# Designing a minibinder against a Thalassolituus dioxygenase

A leucine near the target's N terminus stands out in this site, with side chains from the binder's first helix gathered around it. The target is a phytanoyl-CoA dioxygenase family protein from Thalassolituus sp., and the binder has 63 residues. All structures and binding effects here come from prediction, not from laboratory measurement.

Target sequence: SDVCSSDLVGSILREGEGQLGLHADANWIPAPFPEHNTVLTFCMPCEGMTDEGGATRVVHGSQSHRRHPMPEELEDIGHVPIEVEKGSVAVWDQAVWHSGGIRSIPGTRTVLHATYQRLYTQPIDDYTYLLNDEEYVKSASKELLGLIGAELFFGTANENRGVDLVKFMKSTMLSKR

Starting binder: MSKSKIEDKKELFNLVEQIFFGFIDAEIDESDYDDDEFDVLIAKLNLSDDFIERLQKLIRRLN

Predicted complex (target, then binder):
């Protein structure tokens, strides 16, 4: 496997709250961002998400800039909500500009963000506490251990060109479950 | 990080595996991804209501 998880965050969004302002997820990758996807963000809103509920907003096509937005671009009104039903995941490339919407309805929603990256990058989160836990390492699947950084760097043949992380993940793991 | 929080994190990673496999099993039009380029992909996962509830509760405990 040439993919590992670099960040795994669960969040609660409450009425009146918003998420981060307009940004790209590749904060630790210098611009210009690579033409191939290097980092993918998986967003799973447990209850789904709607515009009124504070859904993530995206600037379609913004990944072509291959950089973070400039300060004058932070007020871009061209962003639109990513609306999905319960049980769905939204996935975006590291270069796509997105922001959190403000929740204007009662209640809360919960969301899981998982960032996946190619093995030649370094994970954002420190997973050594899991990797040093013998019981966890023995019980966790090989695939999960690879996602948190247990696999050797440079162990893959397809790291540079044409390997789509989404396609690779599907092809590598489909037959094993 | 507290011991109970570490155990909750371990559970979270185990649930993520099911999200990962749900994404693998999801039917999406892969022609849109042949060029290593897209802005947003949406996939409906085949996850049970029980799984989603477990995930919600876990996220709330971690926050």
């Amino acid at each position: 496997s040439d993919v590992c998880s670099s960040d795994l965050v669960g969040s609660i969004l409450r009425e009146g709250e918003g998420q981060l302002g307009l940004h790209a997820d590749a904060n630790w990758i210098p611009a210009p961002f690579p033409e191939h996807n290097t980092v993918l963000t998986f967003c799973m809103p447990c209850e789904g998400m709607t515009d009124e509920g504070g859904a993530t907003r995206v600037v379609h096509g913004s990944q072509s800039h291959r950089r973070h937005p400039m300060p004058e671009e932070l007020e871009d009104i061209g962003h639109v909500p990513i609306e999905v039903e319960k049980g769905s995941v939204a996935v975006w490339d590291q270069a796509v500009w997105h922001s959190g919407g403000i929740r204007s309805i009662p209640g809360t929603r919960t969301v899981l963000h998982a960032t996946y990256q190619r093995l030649y990058t370094q994970p954002i989160d420190d997973y050594t506490y899991l990797l040093n836990d013998e019981e966890y390492v023995k019980s966790a699947s090989k695939e999960l251990l690879g996602l948190i950084g247990a696999e050797l760097f440079f162990g893959t043949a397809n790291e540079n060109r044409g390997v789509d992380l989404v396609k690779f993940m599907k092809s590598t793991m489909l037959s094993k479950r | 990080m507290s011991k109970s929080k570490i155990e909750d994190k371990k559970e979270l990673f185990n649930l993520v595996e099911q999200i990962f496999f749900g994404f693998i099993d999801a039917e999406i039009d892969e022609s849109d991804y042949d060029d290593d380029e897209f802005d947003v992909l949406i996939a409906k996962l085949n996850l049970s209501d029980d799984f989603i509830e477990r995930l919600q509760k876990l996220i709330r405990r971690l926050n």

That leucine is target L8. The binder's first helix covers a hydrophobic surface there, a short strand pairs with the backbone of target V89 and V91, and a second helix lies across target C46, T110 and L112. Each mutant is built on, and compared with, the current lead, initially the starting binder. Swaps always refer to the binder.

## E17D/D36Q

E17D/D36Q is predicted to be neutral. Shortening E17 in the first helix removes a hydrogen bond to target S141, but also an unfavorable approach to target E143, so the effects may cancel. Loop position 36 only grazes the target with either side chain.

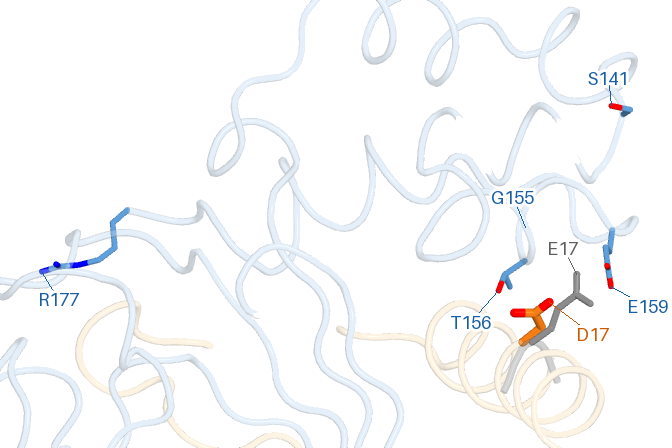
E17D near target S141, with the old side chain gray, the new one orange and target residues blue, as in all the close-ups. Only one of the repeated predictions is pictured each time, with dashes for its possible hydrogen bonds; some don't hold up in repeat predictions, and the text doesn't count them.

## F13I/D39H

F13I/D39H scores level with the lead. In the first helix, isoleucine keeps target Y127 and L144 but loses L8, L130 and I148. Loop residue 39 trades hydrogen bonds with target H60 and G61 for contact with Q63. Both positions seem tolerant, though the lead stays unchanged.

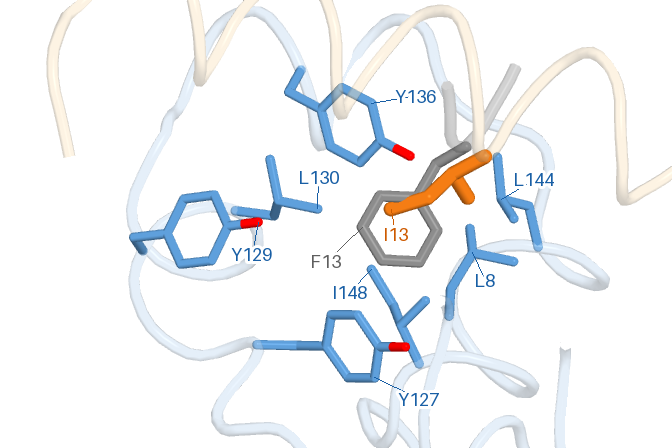
F13I among target L8, Y127, L130, L144 and I148.

## E17Q/Y33F/L47E/I52V

The prediction puts E17Q/Y33F/L47E/I52V behind. Q17 rests on target L144, F33 finds target L40 and V91, and V52 keeps the old contacts. Loop residue 47 leaves target M44, perhaps because a charge suits that methionine poorly, but the four swaps share the result.

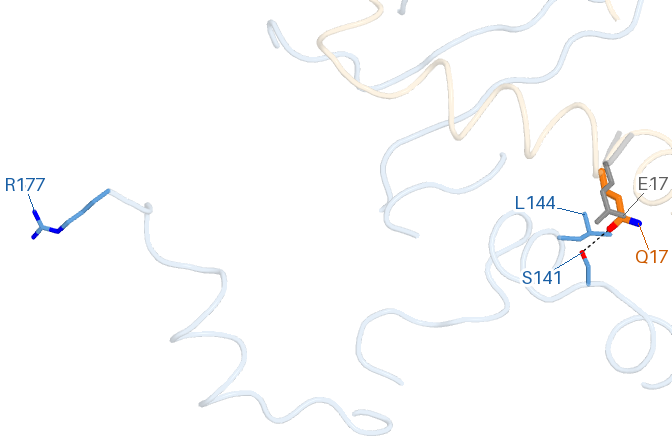
E17Q beside target S141 and L144.

## K10N/F23Y/A26I/N63L

K10N/F23Y/A26I/N63L scores far below the lead. Asparagine cannot keep K10's salt bridge to target D133. Positions 23 and 26 lose their backbone hydrogen bonds to target K170, and the terminal leucine loses N63's bond to target G10. These polar losses plausibly add up.

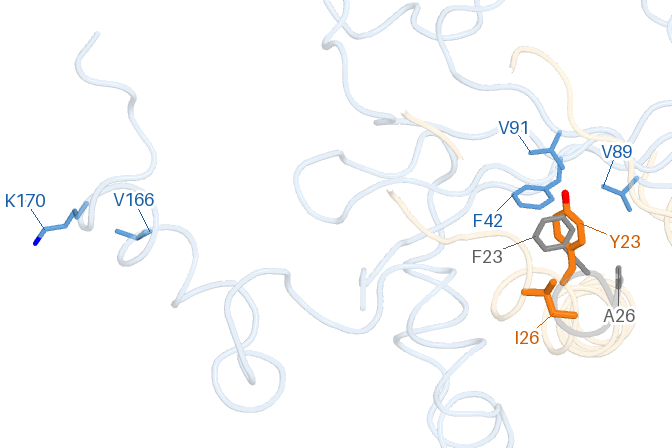
F23Y and A26I with target F42, V91 and K170.

## L41V/I52T

L41V/I52T comes out ahead in the prediction and becomes the current lead. V41 keeps the backbone pairing with target V91, and T52, in the second helix, still touches target C46 and K86. These unchanged contacts do not explain the gain, although valine's preference for strands could contribute.

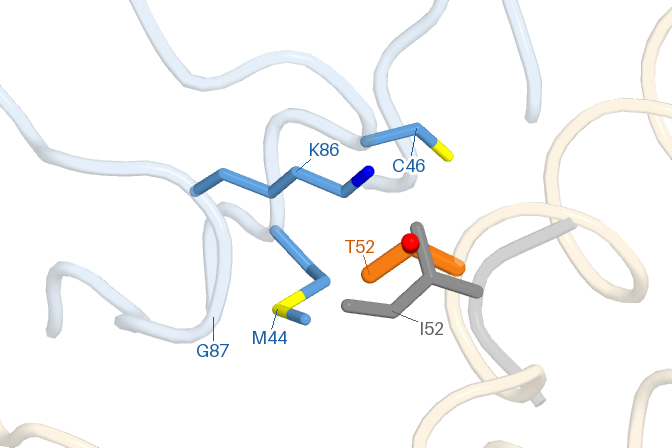
I52T beside target C46 and K86.

## I28Y/F38L/I42P/I59V

I28Y/F38L/I42P/I59V is predicted to be strongly deleterious. Position 28 stays off the target, while L38 gives up target L40 and W92. Proline, which lacks an amide hydrogen and fits strands poorly, loosens position 42 from target I82 and V84. The shorter V59 no longer reaches target S11 or L112.

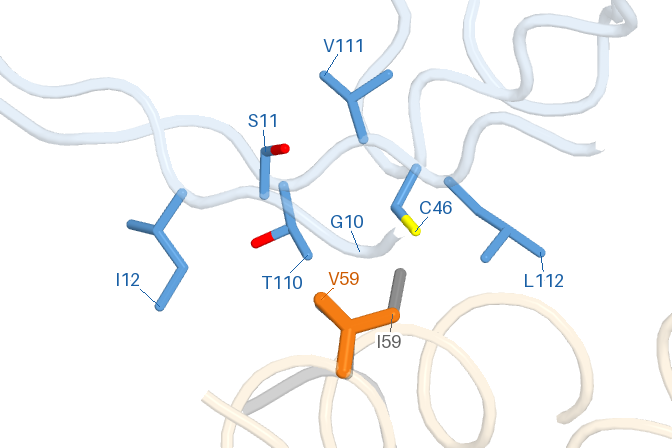
I59V with target G10, S11, T110 and L112.

## L12N/E17D/D39M/L47M

L12N/E17D/D39M/L47M falls far behind in the prediction. The model cannot place this binder reliably, so its contacts cannot be read. One suspect is the polar asparagine replacing L12, which had nestled against target L8 and L112.

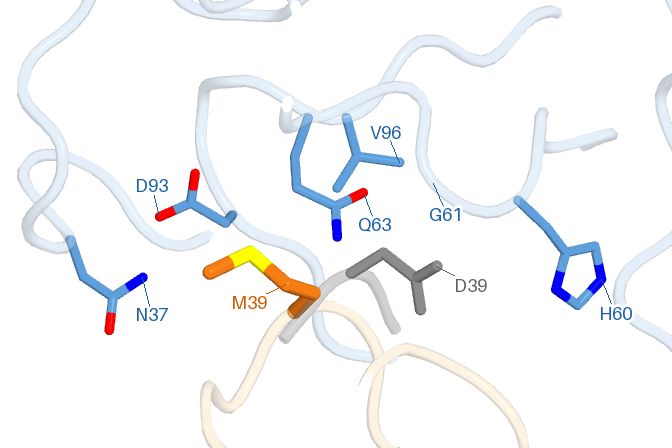
D39M with target H60, G61, D93 and V96.

## E17Y/V40I/L45I/R60H

E17Y/V40I/L45I/R60H scores well below the lead. Y17 exchanges the bond to target S141 for contact with L144, I40 adds target W92, and I45 preserves its contacts. In the second helix, histidine loses R60's hydrogen bond to target T108 and its contact with T110, suggesting that reach matters there.

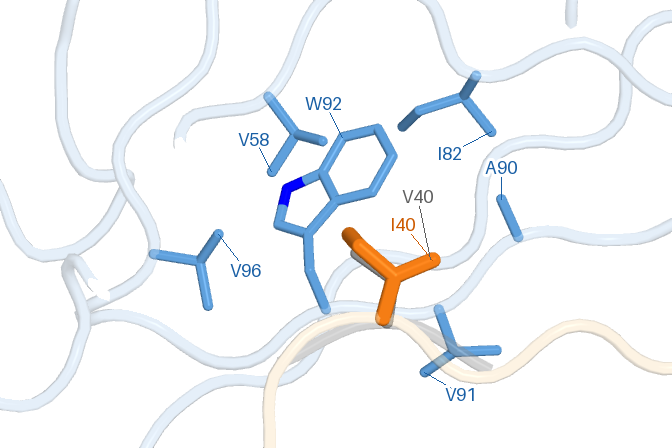
V40I among target V58, I82 and W92.

## K10A/I19L/E37R/L45V

For K10A/I19L/E37R/L45V, the predicted effect is strongly deleterious. L19 and V45 keep their partners, and R37 forms a salt bridge with target D93. Alanine at 10, however, loses target L130 and the bridge to D133. That is a plausible cost, though no mutant tests it alone.

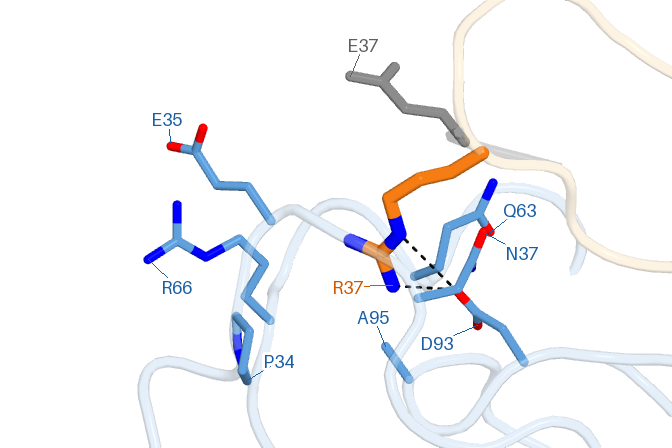
E37R near target E35, Q63 and D93.

## F38P/D39H

F38P/D39H comes out even in the prediction, leaving the lead in place. Proline abandons target L40 and W92 but hydrogen-bonds through its backbone to target N37. H39 leaves target H60 and bonds to D93. This loop appears to have more than one workable arrangement.

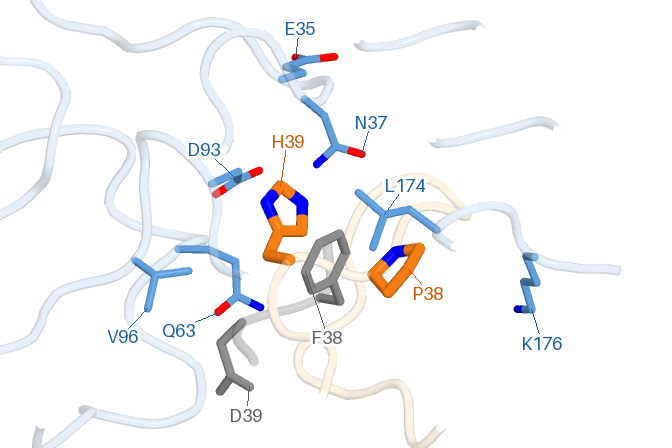
F38P and D39H near target N37, Q63 and D93.

## F38L/L47N

F38L/L47N scores far below the lead. L38 loses target L40 and W92, and N47 gives up a marginal contact with target M44. Since proline sheds the same contacts at 38 without a net penalty, lost packing is an incomplete explanation. Loop shape or binder folding may be involved.

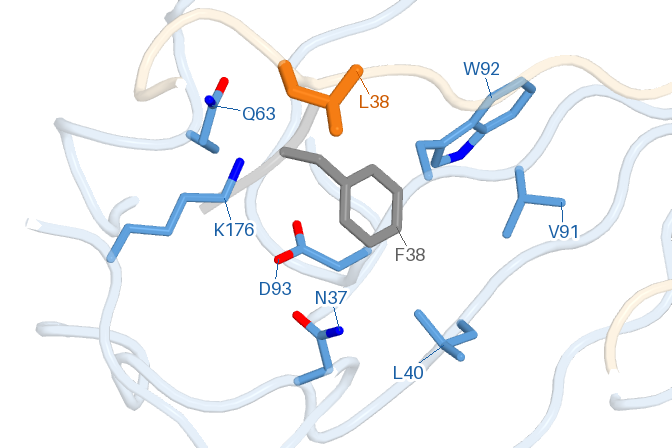
F38L with target L40, Q63 and W92.

## F13I/V16A/I24F/F38P

F13I/V16A/I24F/F38P is predicted to be beneficial and becomes the current lead. I13 holds target L8, Y127 and L144, while A16 keeps L8 and gains a backbone hydrogen bond to target Y116. F24 moves from target M173 to F42, and P38 makes no lasting contact. Smaller side chains may let the first helix settle differently, but no single swap can take the credit.

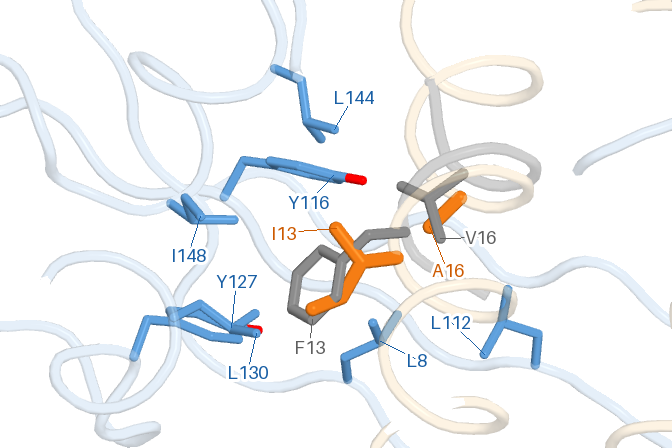
F13I and V16A with target L8, Y116, Y127 and L144.

## Q56K/R60K

The prediction rates Q56K/R60K as neutral. In the second helix, K56 gains a salt bridge to target E47, while K60 loses arginine's bridge to that same glutamate and its bond to target T108. The charge pairing moves one turn along the helix, which may explain the tie.

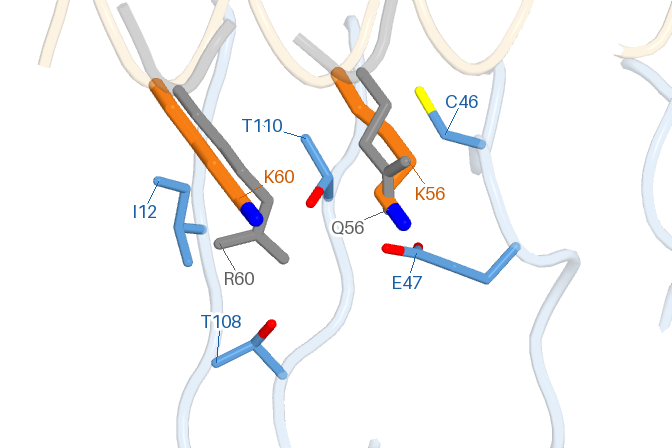
Q56K and R60K around target E47 and T108.

## I6V/I42W

I6V/I42W scores about the same as the lead. V6 rests on target Y129, which isoleucine only brushed. On the strand, W42 touches target V84 and A90 just as isoleucine did, so its extra bulk finds no new partner.

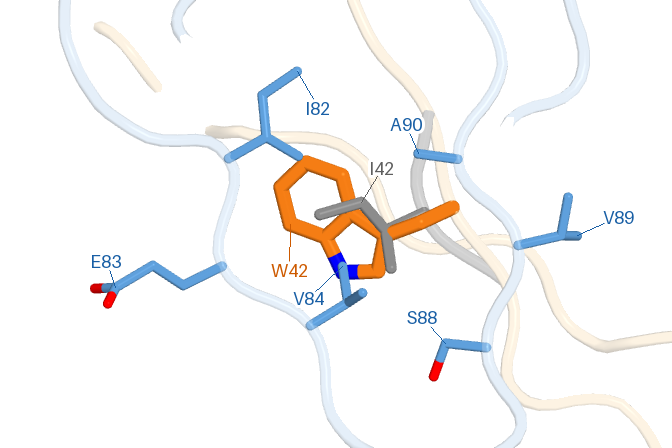
I42W beside target V84 and A90.

## I19L/F24W/L45M/N63S

I19L/F24W/L45M/N63S comes out behind in the prediction. M45 preserves its contacts, but L19 loses target V89, W24 leaves target F42, and S63 drops the hydrogen bond to target G10. Even these conservative swaps seem to loosen the fit of both helices.

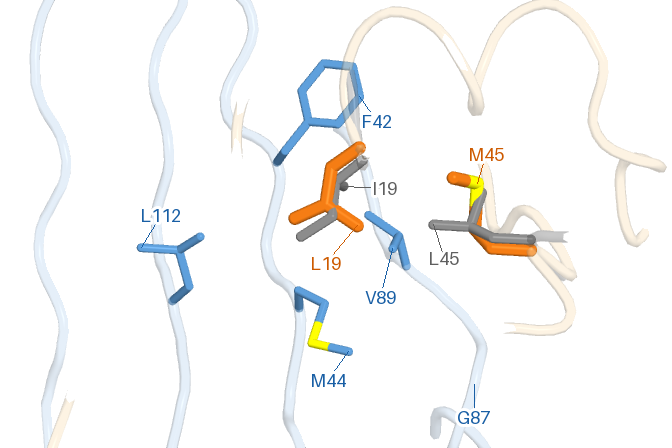
I19L and L45M with target M44, G87 and V89.

## K9I/F20V/D39H/Q56K

K9I/F20V/D39H/Q56K is predicted to be neutral and is not kept. I9 makes no stable contact, and V20 retains target F42 and Y116 but loses V3 and L147. H39 bonds to target D93 and K56 pairs with target E47, possibly offsetting the reduced packing.

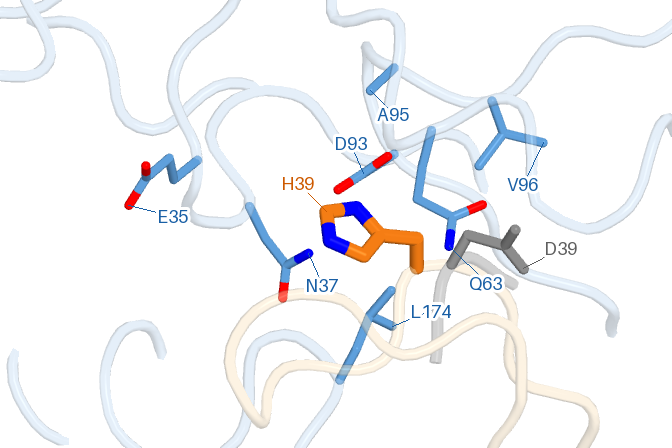
D39H near target Q63 and D93, with the old binder laid onto the new pose.

## The final design

The best design carries F13I/V16A/I24F/F38P/L41V/I52T. It scores far above the starting binder, and its interface is predicted with confidence.

Final binder: MSKSKIEDKKELINLAEQIFFGFFDAEIDESDYDDDEPDVVIAKLNLSDDFTERLQKLIRRLN

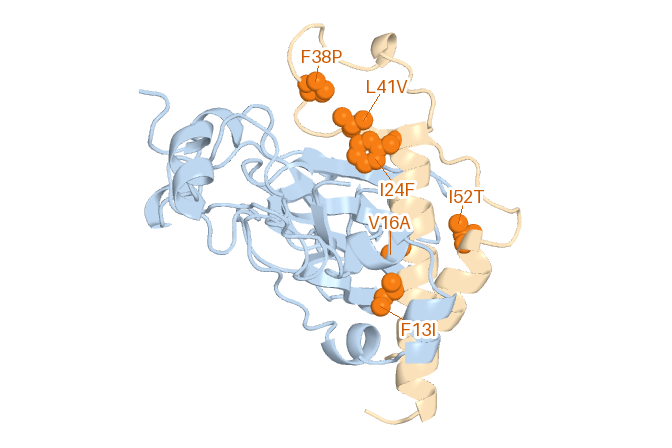
The final complex, with the target pale blue, the binder pale orange and side chains that differ from the start as orange spheres.

## What this target wants

The predictions favor a hydrophobic first helix with well-matched sizes: binder L12, I13 and a small A16 around target L8, I19 against target M44 and V89, and F20, F23 and F24 around target F42. They also favor keeping binder K10 paired with target D133.

Binder V41, A43 and L45 supply backbone hydrogen bonds to target V91, V89 and G87, with a hydrophobic side chain at 42. On the second helix, the favored pattern is binder I59 against target L112, a positive charge at 56 or 60 for target E47, and binder N63 bonded to target G10. Binder position 39 accepts aspartate or histidine.

The swaps to avoid include proline in the strand, a polar residue at 12, leucine at 38, and replacements for K10 or L47. Each appears only in mutants that score lower, but always alongside other swaps, so its individual cost remains an inference.